Mutating a minibinder against a Streptosporangium IrrE N-terminal-like domain-containing protein

Target, possibly one domain of the full protein: MRLPVQDGGWDRSPGVYDPVARRIGVGTVPSPSVSVCGHELGHACDHMDGFPSRAQLWAGLHRQCADHLASPYREDAGELFAECFACVLTRRVTRLIRLLGDEARAEGVYHWLSGRYGIG

Starting binder, 91 residues: MPTVAELNAGDGDVTVVIVDDDDDDNEVDVIAYELDKDGNLLDSSGERMSDEEAREKLRGYRAEFPVTPAIVRAVIAGATAVIAALQKAAQ

The two are predicted to dock like this:
């Protein structure tokens, strides 16, 4: 049971990253994310890199944003990482600023993620 | 409907399809599909889907693909290139 994602499951969620199966699935359920595929890809990158979302730098960023964040980003730094990744991949700078609550913070995050993952 | 671009993102097993939504922000979404080298859509077991199943999956914008480091890098690189090309075309 190492590949639990099935076609039926996609109808019940916007998307999933399965760290055991190492697969991404994108479904049809609406999502507040700028890109469901980009968000799940962000989770995959987080996992592959040993969870920078849990490291001191990102944890500090997450705390700085706490008063501005909505669910699920407030409760989960990994969700914030994934959505920031999605914003950067799709060039949604205005959405990134809105998400993080600060333009300078968004610029720093944009440059950090684009440099780390080769997003042009 | 939005612009769709197709890239061969690896050794032929993943194609990136970019869907450009009609939005004031030049909104672009990234969607990737798992294909074999002949262009057949693959299911979760790596088997070729029937034509009917493939049409249904594509109509829903549903996607499923493996996440190896090579595939992740290829999807990111392909999406970056397609988005840059779409932005130039919009000038």
């Amino acid at each position: 049971m190492r590949l639990p994602v099935q076609d039926g499951g996609w109808d019940r969620s916007p998307g999933v990253y399965d760290p055991v199966a190492r697969r991404i699935g994108v479904g049809t359920v609406p999502s507040p994310s700028v890109s469901v595929c980009g968000h799940e890809l962000g989770h995959a990158c987080d996992h592959m890199d040993g969870f920078p979302s849990r490291a001191q730098l990102w944890a500090g960023l997450h705390r700085q944003c706490a008063d501005h964040l909505a669910s699920p980003y407030r409760e989960d730094a990994g969700e914030l990482f994934a959505e920031c990744f999605a914003c950067v991949l799709t060039r949604r700078v205005t959405r990134l600023i809105r998400l993080l609550g600060d333009e300078a913070r968004a610029e720093g995050v944009y440059h950090w993620l684009s440099g780390r993952y080769g997003i042009g | 409907m939005p612009t769709v671009a197709e890239l061969n993102a690896g050794d032929g097993d993943v194609t990136v399809v970019i869907v450009d939504d009609d939005d004031d922000d030049n909104e672009v979404d990234v969607i990737a599909y798992e294909l074999d080298k002949d262009g057949n859509l693959l299911d979760s077991s790596g088997e070729r889907m029937s034509d009917e199943e493939a049409r249904e999956k594509l109509r829903g914008y549903r996607a499923e693909f493996p996440v190896t480091p090579a595939i992740v890098r290829a999807v990111i690189a392909g999406a970056t290139a397609v988005i840059a090309a779409l932005q130039k075309a919009a000038q």

The target site spans strand residues Y17 and R22 to V26, the loop from G27 to S35, helical residues between C37 and M48 and between F85 and R98, and the chain's end. All structures and outcomes here are computed, and none is measured. Each mutant is compared with the parent, the best design so far. Mutations always belong to the binder. The starting binder has no reliable docked position, so its contacts are unknown.

1. V17D puts an acid in the binder's first strand. Does it gain or lose predicted affinity? It loses affinity. The mutant also fails to dock reliably, so contacts offer no explanation.

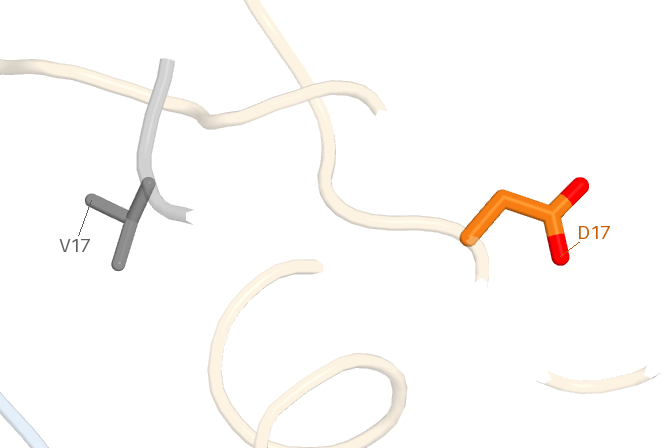
V17D, with no target residue near enough to draw; close-ups show old side chains in gray, new ones in orange and target residues in blue. Only one of the repeated predictions is pictured each time, with dashes for its possible hydrogen bonds; the text counts only contacts that most of the models share.

2. E64F+F65Q moves an aromatic ring one place along the third strand and removes a charge. Is it worth pursuing? No, it is predicted to bind worse. No clear complex forms, and the mutations cannot be judged separately.

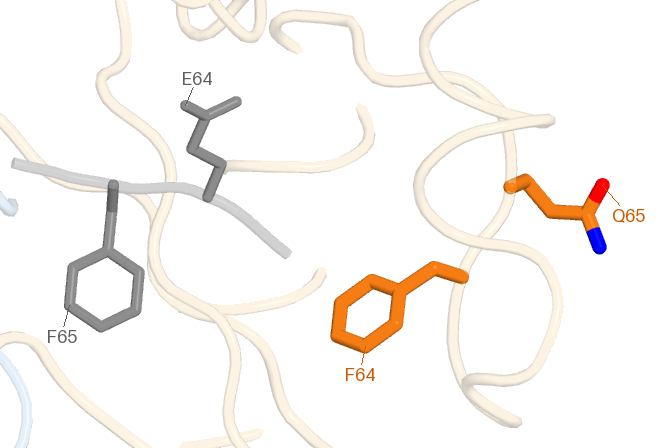
E64F+F65Q, with no target residue in range.

3. I31R+E34D+R62P+F65Y alters the second and third strands and a loop. Is it expected to bind worse? Yes, worse. Its placement remains uncertain, leaving the cause open.

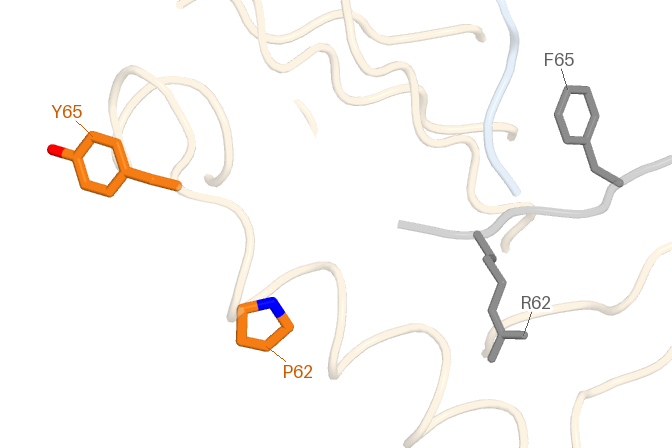
F65Y and R62P, with no target residue close enough to show.

4. D29L+Y61W+V67Y+V75P enlarges two loop residues, removes a strand's acid and puts proline in the third helix. Does predicted affinity rise or fall? It falls. Proline may disturb the helix, but without a settled complex that is a guess.

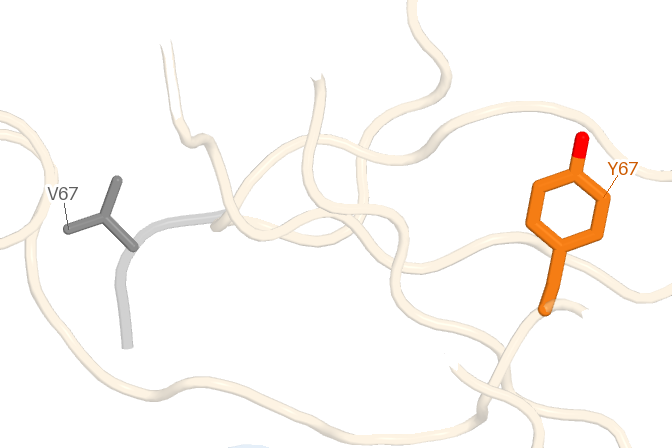
V67Y, with no target residue nearby.

5. E34Q+D43P+V67L+I83V removes two acids and resizes two hydrophobic side chains. Does it merit following up? No, modelled binding is weaker, and there are no dependable contacts to say why.

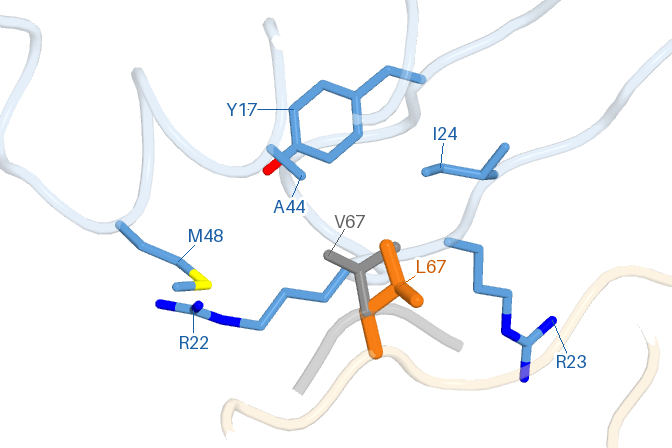
V67L with target Y17, R22, R23, I24, A44 and M48.

6. A32M+E53Q+Y61R+V72I makes the binder less negative and enlarges two hydrophobic residues. Will predicted binding suffer? Yes. The docking is still unresolved, and the starting design remains the parent.

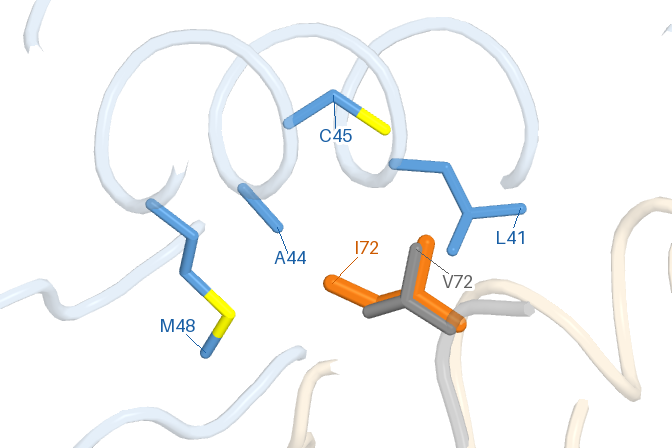
V72I with target L41, A44, C45 and M48.

7. V17D+D20P+I76M+Q87E changes two positions in the first strand and two in the third helix. Does it gain or lose predicted affinity? It gains, and becomes the parent. A defined complex appears: binder D17 hydrogen-bonds to target S35 and the backbone of V36 and C37, while binder M76 rests against target I119. P20 and E87 make no consistent contact. The acid seems suited to those hydrogen-bond donors, and flexible methionine to a hydrophobic neighbor. Yet V17D alone did worse in mutant 1, so the gain needs at least one of the other mutations.

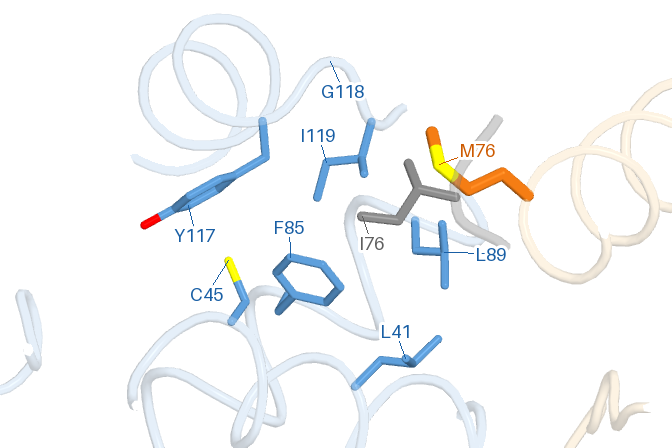
I76M with target L41, C45, F85, L89 and I119.

8. V67A+A84K shrinks a loop residue and adds a charge to the third helix. V67 touches target Y17, R22, I24, A44 and M48, with a backbone hydrogen bond to R22; A84 has no lasting contact. Is the pair worth pursuing? Yes, it is predicted to bind far better and becomes the parent. A67 keeps the backbone bond and lies against target Y17, R23 and I24, while K84 grazes target R91 and G120. The binder shifts: its M1, E6 and L7 reach target P32, R98 and R95, respectively, and its V14 and T15 give up hydrogen bonds to target R92, S31 and S33. A smaller residue at 67 may allow better seating, though neither mutation is tested alone.

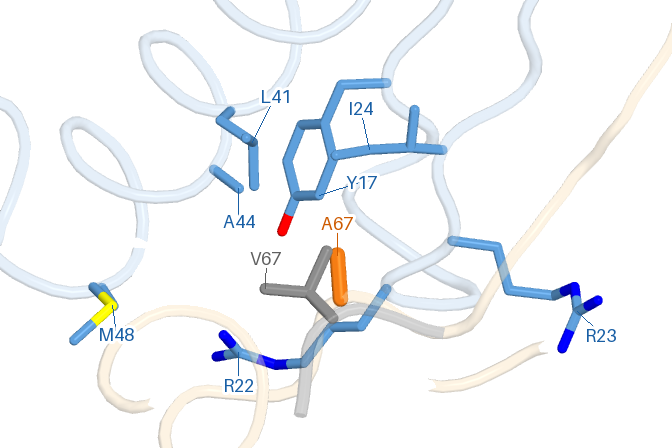
V67A with target Y17, R22, R23, I24, A44 and M48.

9. P69S replaces a proline early in the third helix that sits against target R22 and M48. Is it expected to bind worse? Yes, far worse, and the defined complex disappears. Proline probably supplies both a nonpolar surface and a rigid start to the helix, which serine cannot match.

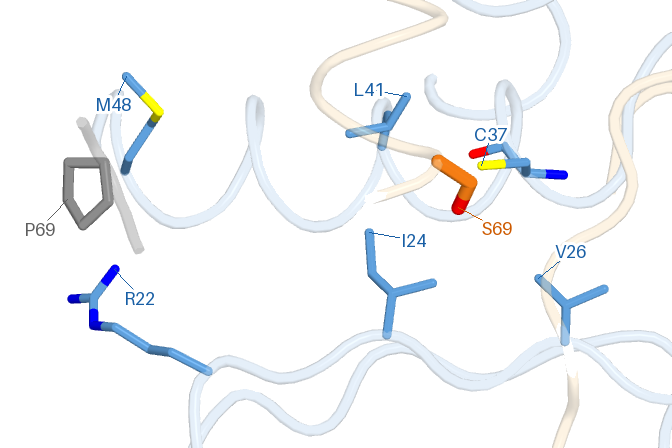
P69S overlaid with target R22, I24, L41 and M48.

10. E87Y replaces a glutamate that lies against target R91 and forms a salt bridge with it. Does predicted affinity go up or down? Sharply down, with no reliable docking. Neutral tyrosine cannot keep the salt bridge, which is the likely cause, although its bulk may also matter.

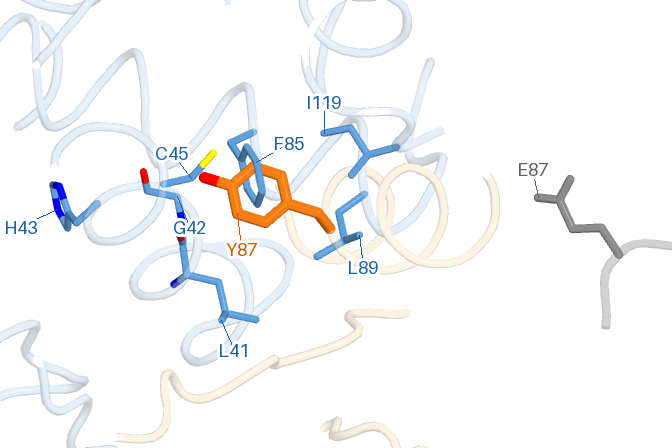
E87Y overlaid with target L41, C45, F85, L89 and I119.

11. V19T+A67D makes two positions more polar. V19 just brushes target C37, while A67 meets Y17, R23 and I24 and bonds to the R22 backbone. Is this one worth taking further? No, modelled binding is far weaker and the placement becomes uncertain. Aspartate may be costly to bury against target I24, despite the nearby arginines, but V19T could also be responsible.

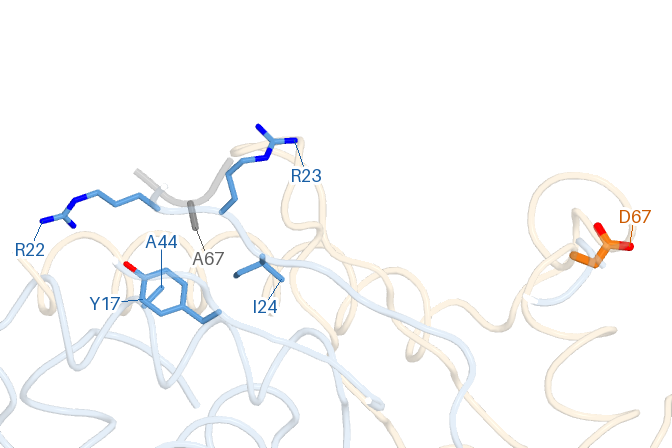
A67D overlaid with target Y17, R22, R23, I24 and A44.

12. G60A+M76Y enlarges a loop glycine that skims target T28 and a methionine nestled against target C45, F85 and I119. Will predicted binding be worse? Yes, much worse, with no settled complex. A rigid ring may not fit where methionine bends, or the loop may need glycine's flexibility; this mutant cannot distinguish the two.

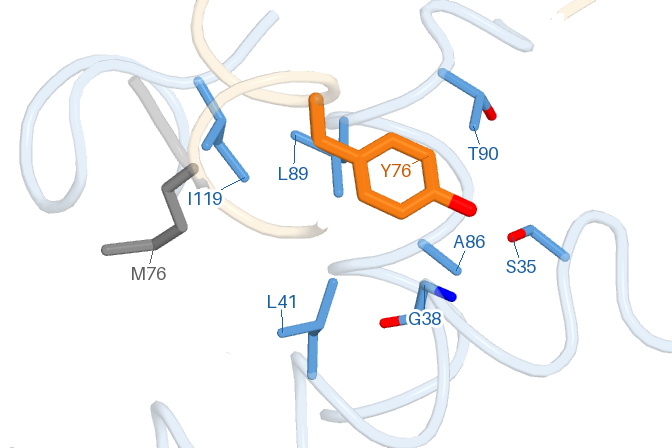
M76Y overlaid with target L41, L89, T90 and I119.

13. N8H+D11E+I18L+K84L changes several contacting residues. N8 hydrogen-bonds to target R92, and D11 forms a salt bridge with it. I18 touches target C37, L89 and T90 and bonds through its backbone to S35, while K84 grazes R91 and G120. Is predicted affinity gained or lost? A great deal is lost, along with the defined complex. Histidine might disrupt the bond to R92, or leucine at 18 might fit the hydrophobic patch poorly, but no single cause is isolated.

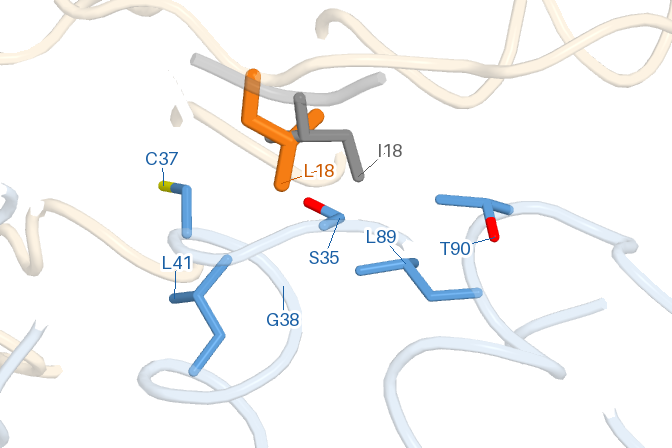
I18L overlaid with target S35, C37, L41, L89 and T90.

14. D11E alone lengthens the acid that pairs with target R92. Is it worth pursuing? Yes, it is predicted to bind better and becomes the parent. E11 lies against target R92 and T94 and hydrogen-bonds to the backbone of V93, T94 and R95. The salt bridge goes, as does the bond from binder A9 to target R98. The extra methylene probably lets the carboxylate reach the exposed backbone NH groups at the start of a target helix. This suggests that the loss in mutant 13 involves its other mutations.

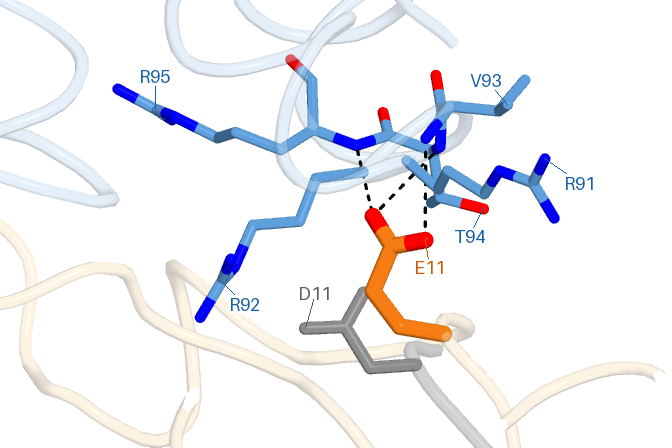
D11E with target R91, R92, V93, T94 and R95.

15. A79F puts a large ring in the third helix, where alanine makes no consistent target contact. Is it expected to bind worse? Yes, far worse, and it no longer docks reliably. Position 79 lies about a turn from both M76 and I83, on the face that meets the target, so phenylalanine probably crowds the interface.

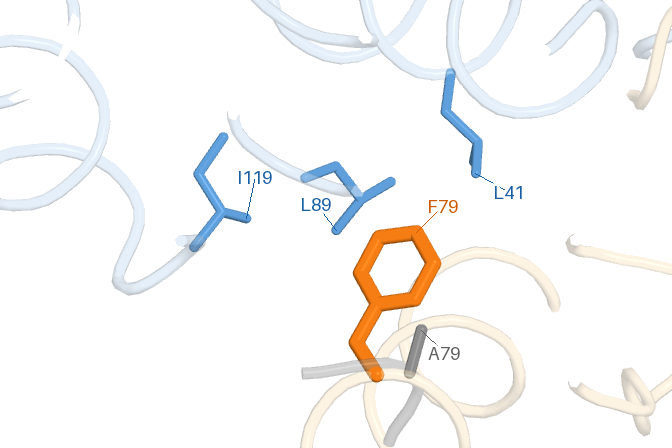
A79F overlaid with target L41, L89 and I119.

16. V72I adds a methylene to a valine resting on target C45 and M48. Does it gain or lose predicted affinity? It loses heavily. I72 touches target A44 instead, and binder P69 loses contact with target R22. The spot seems tight enough that even a little extra bulk displaces the start of the helix. V72I also appears in the weaker mutant 6, though there it is not isolated.

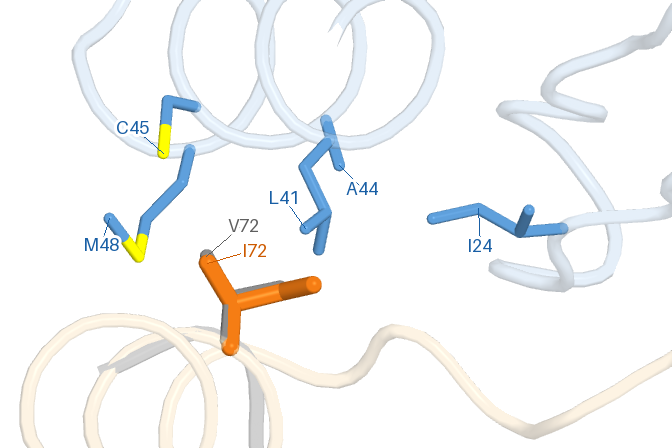
V72I with target I24, L41, A44, C45 and M48.

The best design is mutant 14, carrying D11E+V17D+D20P+V67A+I76M+A84K+Q87E. It has a well-defined modelled interface and is predicted to bind far better than the starting design.

Final binder: MPTVAELNAGEGDVTVDIVPDDDDDNEVDVIAYELDKDGNLLDSSGERMSDEEAREKLRGYRAEFPATPAIVRAVMAGATAVIKALEKAAQ

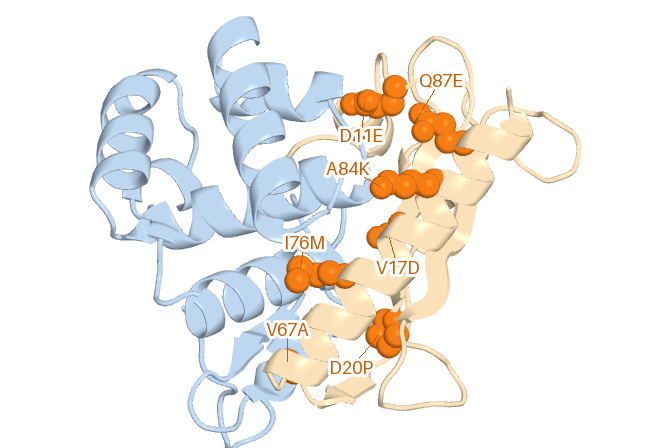
The final complex, with the target in pale blue, the binder in pale orange and side chains that differ from the start as orange spheres.

The predictions favor a binder that pairs its backbone with the target's strand: binder A63, F65 and A67 bond to target V26, I24 and R22, respectively. Beside this they favor closely fitted nonpolar side chains, with proline at 69 against target R22 and M48, valine at 72 against C45 and M48, and a small residue at 79. Alanine at 67, methionine at 76 and isoleucine at 18 also belong to the preferred design, though their support comes only from combined mutations.

Among polar contacts, the predictions favor glutamate at 11 to reach the backbone of target V93 to R95, and glutamate at 87 to pair with target R91. Aspartate at 17 bonds to target S35 but is not enough alone. They disfavor extra bulk at 72 or 79, serine at 69 and tyrosine at 87, and, less certainly, an acid at 67 or an aromatic ring at 76.